# Fitting a Helical Minibinder to Pds5

How do you cover a greasy protein surface that has charged and polar groups all along its border? That is the problem posed by this site on Pds5, a sister chromatid cohesion protein from the cork oak, Quercus suber. All structures and binding outcomes here are computed, not measured.

Target sequence: MTSFDKELEKQLKETGNRLLNPPSSIDDLFILLDEIKNLLTYVEQAPSKLMRDALLPLVKALITNKLLRNAEMDMKISVVSCITEITRITAPDTPYKDEQMKEIFQLIVAAFETLSNLATHSYTKVVSILDTVTKVKLP

Starting binder: MKILELLKEATESLLYWWRYFIMNSDDDDDDEDEEEAERLERELDEFIERLEKRLEERARRRRR

Backbone model:
């Protein structure tokens, strides 16, 4: 395990704990989710136990009602962007129950459908979700 | 046109995710889960068709 991996584990754990008690400012929440998304892109599929343990606060925080059921579509896209990465990282396993996975899939579909407005504000995040979904290796 | 190809690929992958994660993990409601998968597939196919028409319309206007 490299020093980069140790710092990544630390940062993922710290940002996950921050997300469990999210900032009240909507702009600060977007910034935190963007930071989390960026960190998650460095984690390879099927990571070590230490890395899986570091992700546990994020796994828990991302499916909370405050985040998953936020009425703002841009927030839903930011949240599901992170969850899609977690699904890639943990595949072929999942940390979520069937009902949670169904809700996540509905959000992914809703995110894809924001492309009906060709000038979507979150276009880059939606493209990243598309890309992640196509790259996951399942048996 | 690049986004449309990626969307089609992602849609196929997402339906495979559904069948893998939902239908293979617990078999209590496979008929209902398959019906929901078919609904999602129709919804996404219809969306892709509408988006394709919009992209063709934009391309036509730009060539004028």
């Amino acid at each position: 395990m490299t020093s980069f991996d140790k710092e990544l584990e630390k940062q993922l754990k710290e940002t996950g704990n921050r997300l469990l008690n999210p900032p009240s400012s909507i702009d600060d929440l977007f910034i935190l989710l963007d930071e989390i998304k960026n960190l998650l892109t460095y984690v390879e599929q099927a990571p070590s136990k230490l890395m899986r343990d570091a992700l546990l606060p994020l796994v828990k925080a991302l499916i909370t009602n405050k985040l998953l059921r936020n009425a703002e579509m841009d927030m839903k896209i930011s949240v599901v962007s992170c969850i899609t990465e977690i699904t890639r990282i943990t595949a072929p396993d999942t940390p979520y129950k069937d009902e949670q996975m169904k809700e996540i899939f509905q959000l992914i579909v809703a995110a894809f459908e924001t492309l009906s407005n060709l000038a979507t504000h979150s276009y880059t995040k939606v493209v990243s979700i598309l890309d992640t979904v196509t790259k996951v290796k399942l048996p | 046109m690049k986004i449309l190809e990626l969307l089609k690929e992602a849609t196929e992958s997402l339906l495979y995710w559904w069948r893998y994660f939902i239908m293979n993990s617990d078999d209590d409601d496979d008929d209902e889960d398959e019906e929901e998968a078919e609904r999602l597939e129709r919804e996404l196919d219809e969306f892709i068709e509408r988006l394709e028409k919009r992209l063709e319309e934009r391309a036509r206007r730009r060539r004028r």

The binder has two helices and 64 residues, so any higher residue number belongs to the target. Each mutant is made from, and compared with, the best design so far, called the baseline.

## The charged rim and the first helix

Problem: Binder Asp33 forms a salt bridge with target Lys102. What happens with glutamine in place of Asp33?

Solution: Predicted affinity is about the same, and the baseline stays. Glutamine hydrogen-bonds to Lys102, which may make up for the lost charge pair.

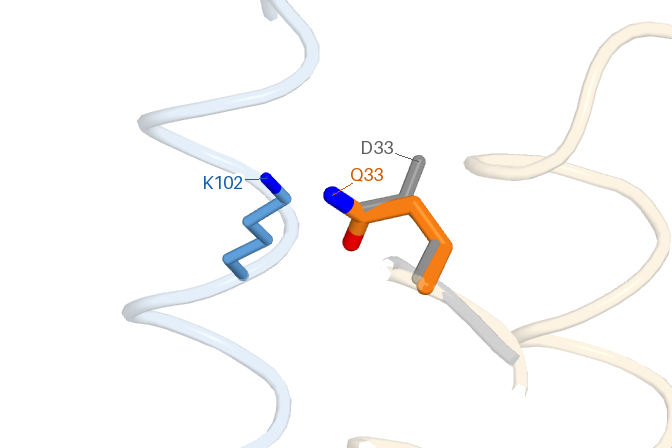
Glutamine in place of Asp33 beside Lys102, with the old side chain gray, the new one orange and the target blue. Throughout, dashed lines are the polar contacts of just the one model drawn; the text goes by what most predictions agree on, which may be fewer bonds.

Problem: Binder Leu7 rests against target Phe112. Does isoleucine in place of Leu7 matter?

Solution: Predicted binding hardly changes. Isoleucine meets Leu115 and Leu130 instead, apparently an even trade of nonpolar contacts.

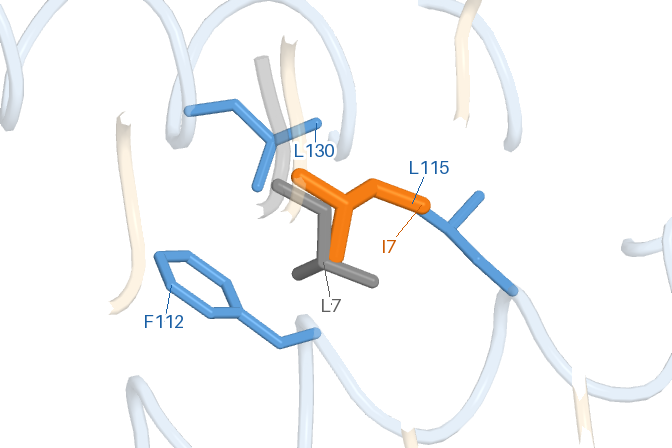
Isoleucine in place of Leu7, with target Phe112, Leu115 and Leu130.

## The face around target Phe112

Problem: Binder Arg39 grazes Gln106, Leu44 touches Val109 and Phe112, and Phe47 spans Phe112, Glu113, Leu115 and Ser116. What of asparagine in place of Arg39, phenylalanine in place of Leu44 and tyrosine in place of Phe47?

Solution: Predicted affinity decreases sharply. Asn39 has no steady partner. Both new rings touch Val109, and Tyr47 also touches Glu113, but neither reaches Phe112. Their bulk may prevent the second helix from seating properly.

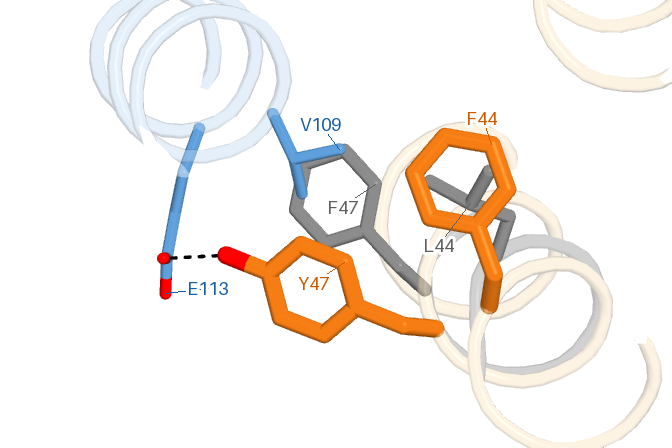
Tyrosine in place of Phe47 and phenylalanine in place of Leu44 near target Val109 and Glu113, with the old binder laid onto the new pose.

Problem: Binder Leu14 nestles among Phe105, Ile108 and Phe112, Tyr16 touches Leu138 and hydrogen-bonds to the Pro139 backbone, and Arg39 grazes Gln106. How about lysine in place of Leu14, methionine in place of Tyr16 and serine in place of Arg39?

Solution: This mutant is predicted to diminish binding greatly, and it cannot be placed reliably on the target. Burying a charge at position 14 is a plausible cause, though that edit is not tested alone.

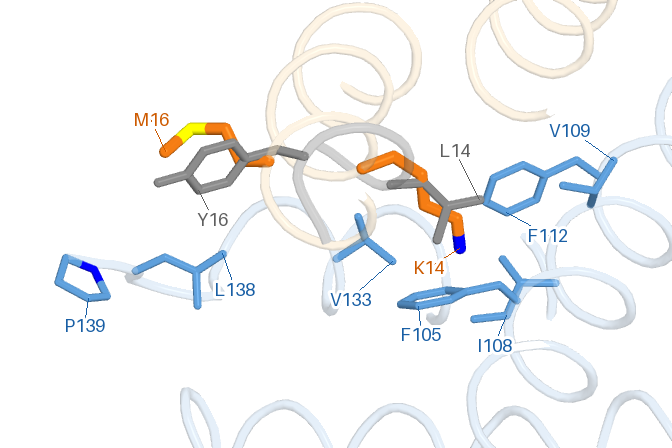
Lysine in place of Leu14 and methionine in place of Tyr16, with target Phe105, Ile108, Phe112, Leu138 and Pro139.

Problem: Binder Leu14 occupies that same pocket, Tyr20 lies against Pro92, Leu138 and Pro139, and Glu36 skims Lys102 and Gln106. What follows from glutamine in place of Leu14, methionine in place of Tyr20 and alanine in place of Glu36?

Solution: Predicted affinity decreases steeply, with no dependable bound arrangement. Even an uncharged polar group may suit the pocket poorly, although losing the ring at position 20 could also contribute.

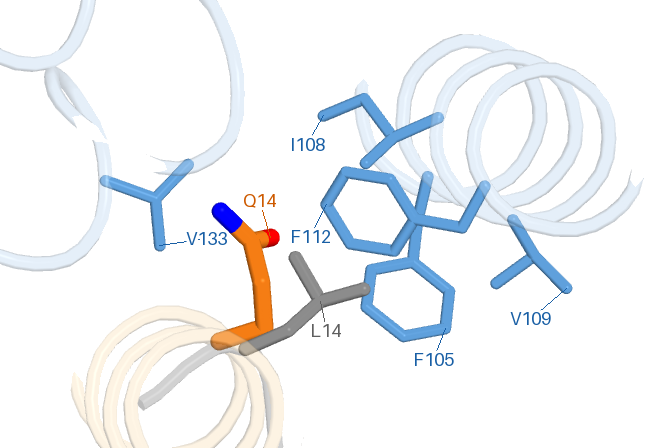
Glutamine in place of Leu14, with target Phe105, Ile108 and Phe112.

Problem: Binder Leu7 touches Phe112, Glu9 brushes Thr134, and Tyr20 meets Pro92, Leu138 and Pro139. What about aspartate in place of both Leu7 and Glu9, with phenylalanine in place of Tyr20?

Solution: A large decrease in affinity is predicted, and the binder's position becomes uncertain. The likeliest culprit is Asp7, which would bring a carboxylate to a nonpolar surface.

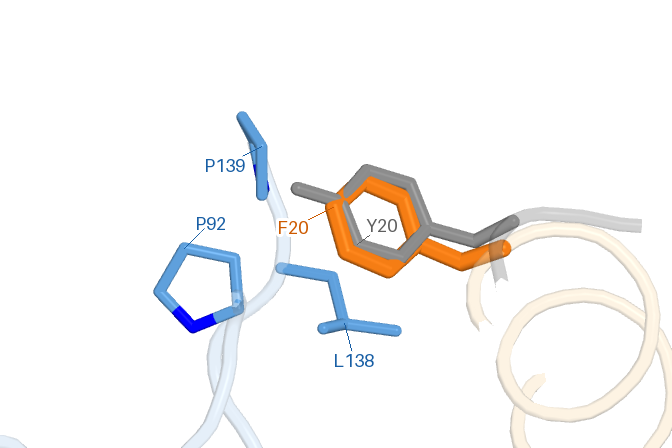
Phenylalanine in place of Tyr20, with target Pro92, Leu138 and Pro139.

Problem: Binder Phe47 covers Phe112, Glu113, Leu115 and Ser116. What does valine in place of Phe47 do?

Solution: It is predicted to boost binding, and this mutant becomes the baseline. Valine keeps only Phe112 and Glu113, but salt bridges appear from binder Glu36 to Lys102 and from Arg50 to Glu113, while Arg54 reaches Leu118. A smaller side chain probably lets the whole helix settle better.

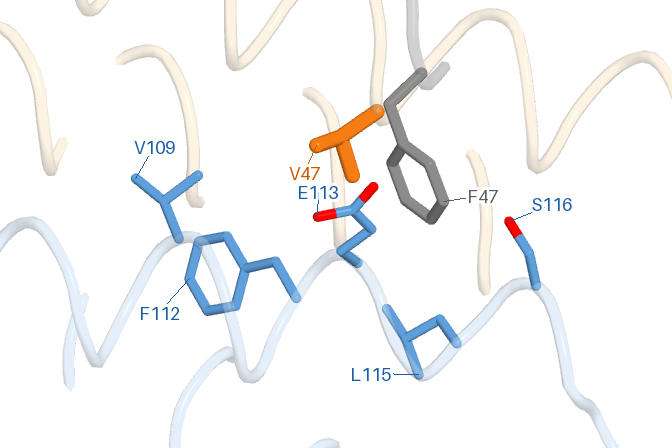
Valine in place of Phe47, with target Phe112, Glu113, Leu115 and Ser116.

## The target's loops and polar borders

Problem: Binder Phe21 contacts Thr87, Thr94 and Met101, Leu40 grazes Val109, and Arg50 pairs with Glu113. What comes of tyrosine in place of Phe21, glycine in place of Leu40 and phenylalanine in place of Arg50?

Solution: Predicted affinity decreases greatly. Tyr21 gains a hydrogen bond to the Asp93 backbone, but Gly40 and Phe50 make only glancing contacts. The lost salt bridge and glycine's tendency to loosen helices may both count.

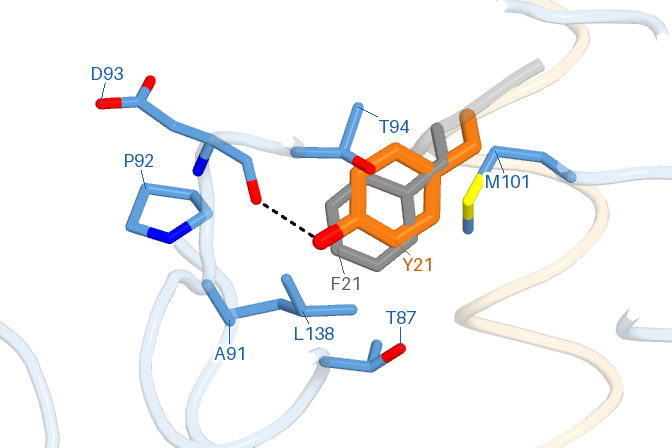
Tyrosine in place of Phe21, with target Pro92, Asp93, Thr94 and Met101.

Problem: Binder Tyr20 meets Pro92, Leu138 and Pro139, Ile22 touches Asp98, Lys102 and Phe105, and Glu36 pairs with Lys102. How about phenylalanine in place of Tyr20, lysine in place of Ile22 and aspartate in place of Glu36?

Solution: Predicted binding holds roughly level, so the baseline stays. Phe20 keeps the same partners, suggesting that the hydroxyl is dispensable. Target Lys102 loses its salt bridges and gains a like-charged neighbor in Lys22; the contacts do not explain why this costs so little.

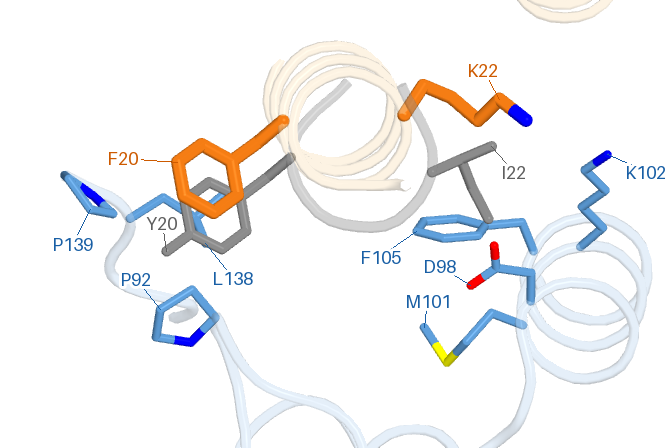
Phenylalanine in place of Tyr20 and lysine in place of Ile22, with target Pro92, Lys102, Leu138 and Pro139.

Problem: Binder Leu6 touches Leu130, Trp17 spreads over Thr87, Phe105, Val133, Val136 and Leu138, and Glu43 skims Val109. What happens with lysine in place of Leu6 and glutamine in place of both Trp17 and Glu43?

Solution: Predicted affinity increases, and all three edits enter the baseline. Lys6 lies along Val127 and forms a salt bridge with Asp131. Gln17 retains Phe105, Val136 and Leu138 while hydrogen-bonding to the Val133 backbone, and Gln43 hydrogen-bonds to Gln106. Each new polar group finds a partner, which may explain the gain, but none can be credited alone.

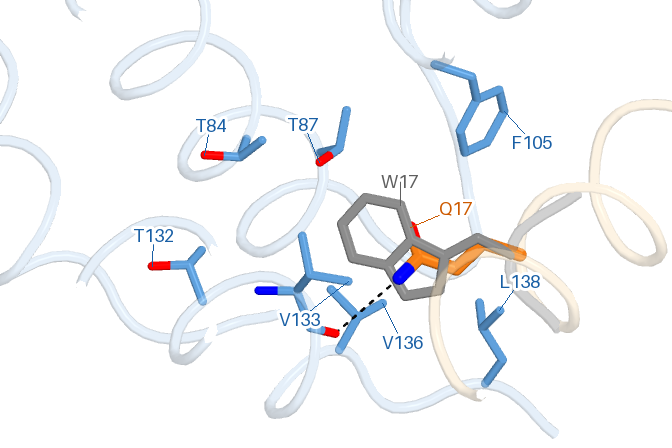
Glutamine in place of Trp17, with target Phe105, Val133, Val136 and Leu138.

Problem: Binder Arg54 hydrogen-bonds to the Ser116 backbone and leans on Leu118. What does lysine in place of Arg54 change?

Solution: Very little, in predicted affinity. Lysine simply rests against Ser116, so arginine's particular contacts seem to add little.

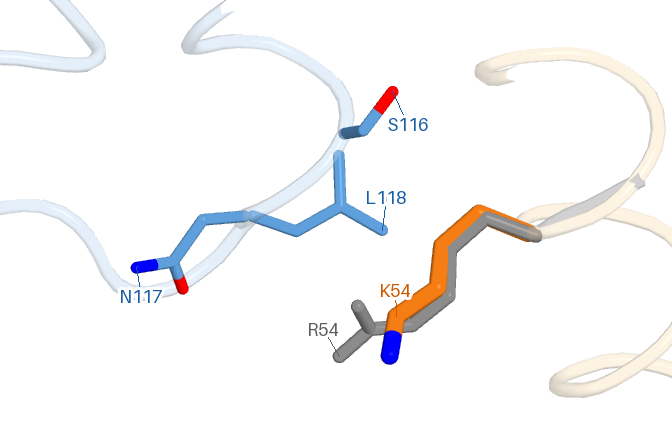
Lysine in place of Arg54, with target Ser116, Asn117 and Leu118.

## The central pocket and the patch at target Leu115

Problem: Binder Ala10 sits against Phe112, Leu130 and Val133, its backbone hydrogen-bonded to Thr134. Leu14 contacts Phe105, Ile108 and Val133, and Leu40 brushes Gln106 and Val109. What of asparagine in place of Ala10, isoleucine in place of Leu14 and lysine in place of Leu40?

Solution: These edits are predicted to diminish binding severely, leaving no trustworthy complex. Asparagine may be too large and polar for alanine's niche, though the other edits could share the blame.

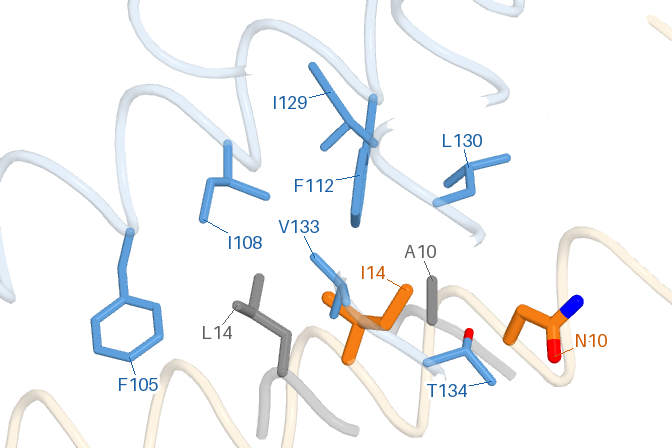
Isoleucine in place of Leu14 and asparagine in place of Ala10, laid onto the baseline's pose near target Phe105, Phe112, Leu130 and Val133.

Problem: Binder Leu51 touches target Leu115. How does phenylalanine in place of Leu51 fare?

Solution: Predicted affinity is essentially unchanged. Phe51 keeps Leu115, and its backbone hydrogen-bonds to Ser116, while binder Ile3 trades Leu115 and Tyr123 for Val127. Gains and losses appear to cancel.

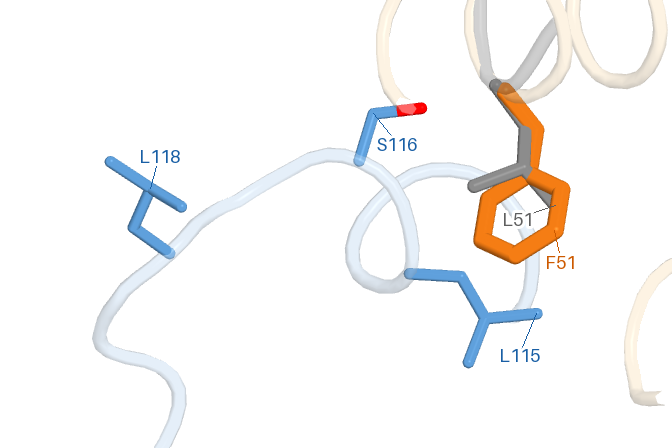
Phenylalanine in place of Leu51, with target Leu115, Ser116 and Leu118.

Problem: Binder Trp18 lies on Lys102 and Phe105, Ser25 in the loop grazes Asp98, and Leu51 touches Leu115. What about tyrosine in place of Trp18, alanine in place of Ser25 and phenylalanine in place of Leu51?

Solution: Predicted binding is similar, and the baseline stands. Tyr18 keeps Phe105, Ala25 has no lasting contact, and Phe51 behaves as before. Preserving the nonpolar contacts may be enough.

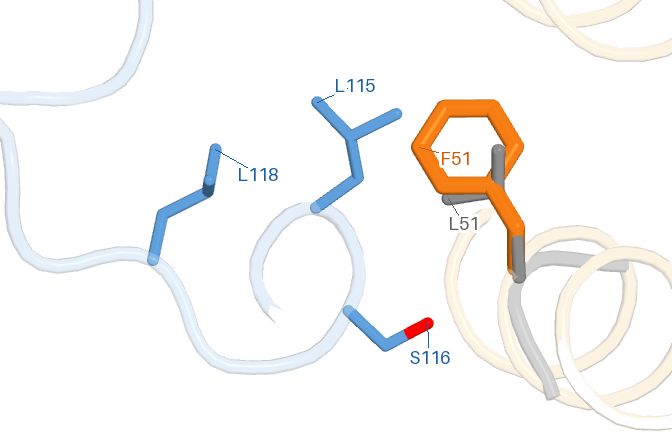
Phenylalanine in place of Leu51 in this mutant, beside target Leu115, Ser116 and Leu118.

Problem: Binder Leu14 contacts Phe105, Ile108 and Val133, Val47 meets Phe112 and Glu113, and Leu55 skims Leu118. What follows from isoleucine in place of Leu14, tyrosine in place of Val47 and valine in place of Leu55?

Solution: Predicted affinity decreases sharply. Val55 loses touch, yet Ile14 adds Phe112 and Tyr47 hydrogen-bonds to the target backbone around Glu113, so the local contacts do not explain the drop. A ring at position 47 may again hinder seating, or isoleucine's branching may fit the pocket poorly.

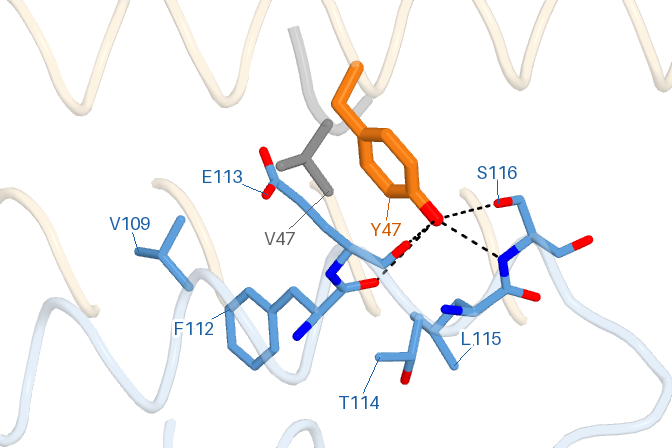
Tyrosine in place of Val47, with target Phe112, Glu113, Leu115 and Ser116.

Problem: Binder Leu51 reaches Leu115 from the second helix. What does proline in place of Leu51 do?

Solution: It is predicted to diminish binding greatly. Pro51 touches Ser116 instead, binder Arg50 loses its salt bridge to Glu113, and Arg58 leaves Leu118. Since phenylalanine is tolerated here, the likely cause is proline distorting the helix.

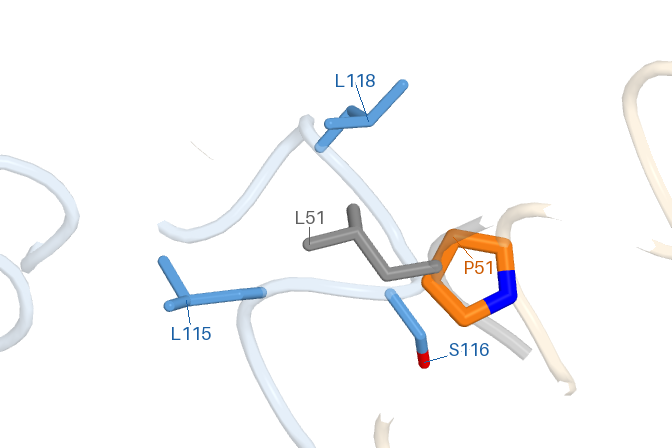
Proline in place of Leu51, with target Leu115, Ser116 and Leu118.

## The aromatic end of the first helix

Problem: Binder Leu7 touches Phe112 and Leu115, Phe21 fits among Pro92, Asp93, Thr94, Met101 and Leu138, and Glu36 pairs with Lys102. How about histidine in place of Leu7, isoleucine in place of Phe21 and aspartate in place of Glu36?

Solution: Predicted affinity decreases. His7 keeps only Phe112 and Ile21 only Thr94, while Asp36 preserves the salt bridge. Reduced packing at position 7, position 21 or both is the probable cost.

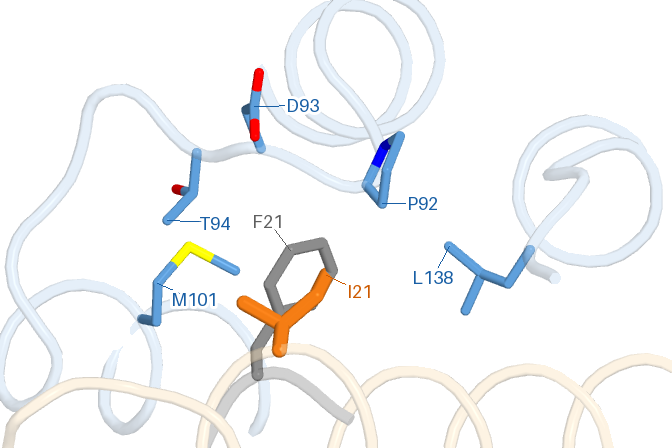
Isoleucine in place of Phe21, with target Pro92, Thr94, Met101 and Leu138.

Problem: Binder Trp18 rests on Lys102 and Phe105. What does tyrosine in place of Trp18 do by itself?

Solution: Predicted affinity stays about level. Tyrosine gives up Lys102 but holds Phe105, suggesting that a smaller ring suffices.

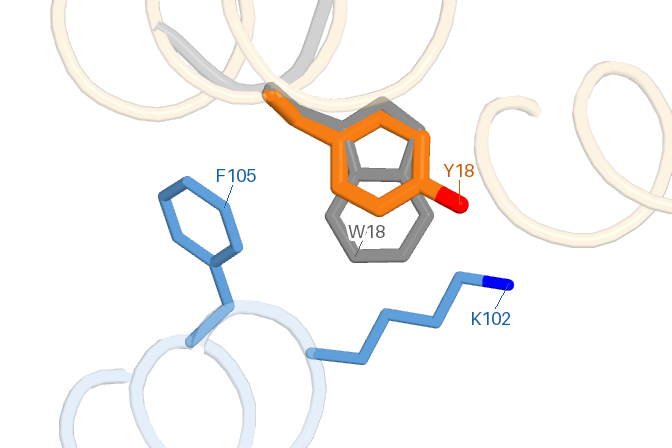
Tyrosine in place of Trp18, with target Lys102 and Phe105.

## The whole interface

The best design carries lysine in place of Leu6, glutamine in place of both Trp17 and Glu43, and valine in place of Phe47. It is predicted to bind far better than the starting design, and its interface is modelled with confidence.

Final binder: MKILEKLKEATESLLYQWRYFIMNSDDDDDDEDEEEAERLERQLDEVIERLEKRLEERARRRRR

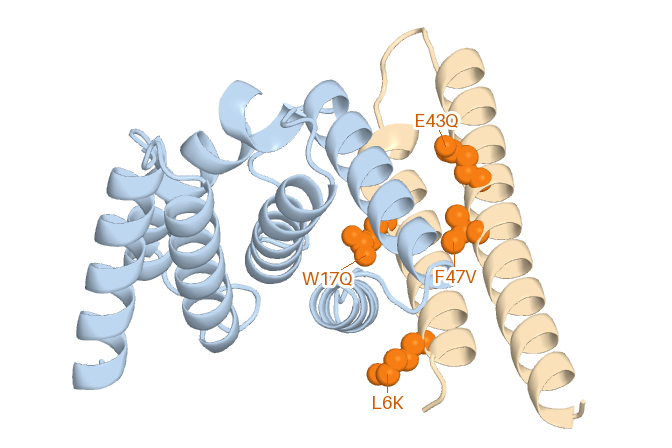
The final complex, with the target pale blue, the binder pale orange and the side chains that differ from the start as orange spheres.

The predictions favor a nonpolar stripe on the binder's first helix, with Leu7, a small Ala10 and Leu14 facing the target surface around Phe105, Phe112 and Val133. They also favor rings at binder positions 20 and 21 against the target's loops. These preferences are inferred mostly from mutants with several edits. Position 7 also accepts isoleucine, and position 18 takes tryptophan or tyrosine.

On the second helix, the predictions favor compact valine at position 47, the only gain traced to a single edit, and leucine or phenylalanine at 51. Around the border they favor polar binder residues with target partners: Lys6 with Asp131, Gln17 with the Val133 backbone, Gln43 with Gln106 and Arg50 with Glu113. They argue against polar or charged groups at positions 7, 10 and 14, bulky rings at 47, and proline, or possibly glycine, within the second helix.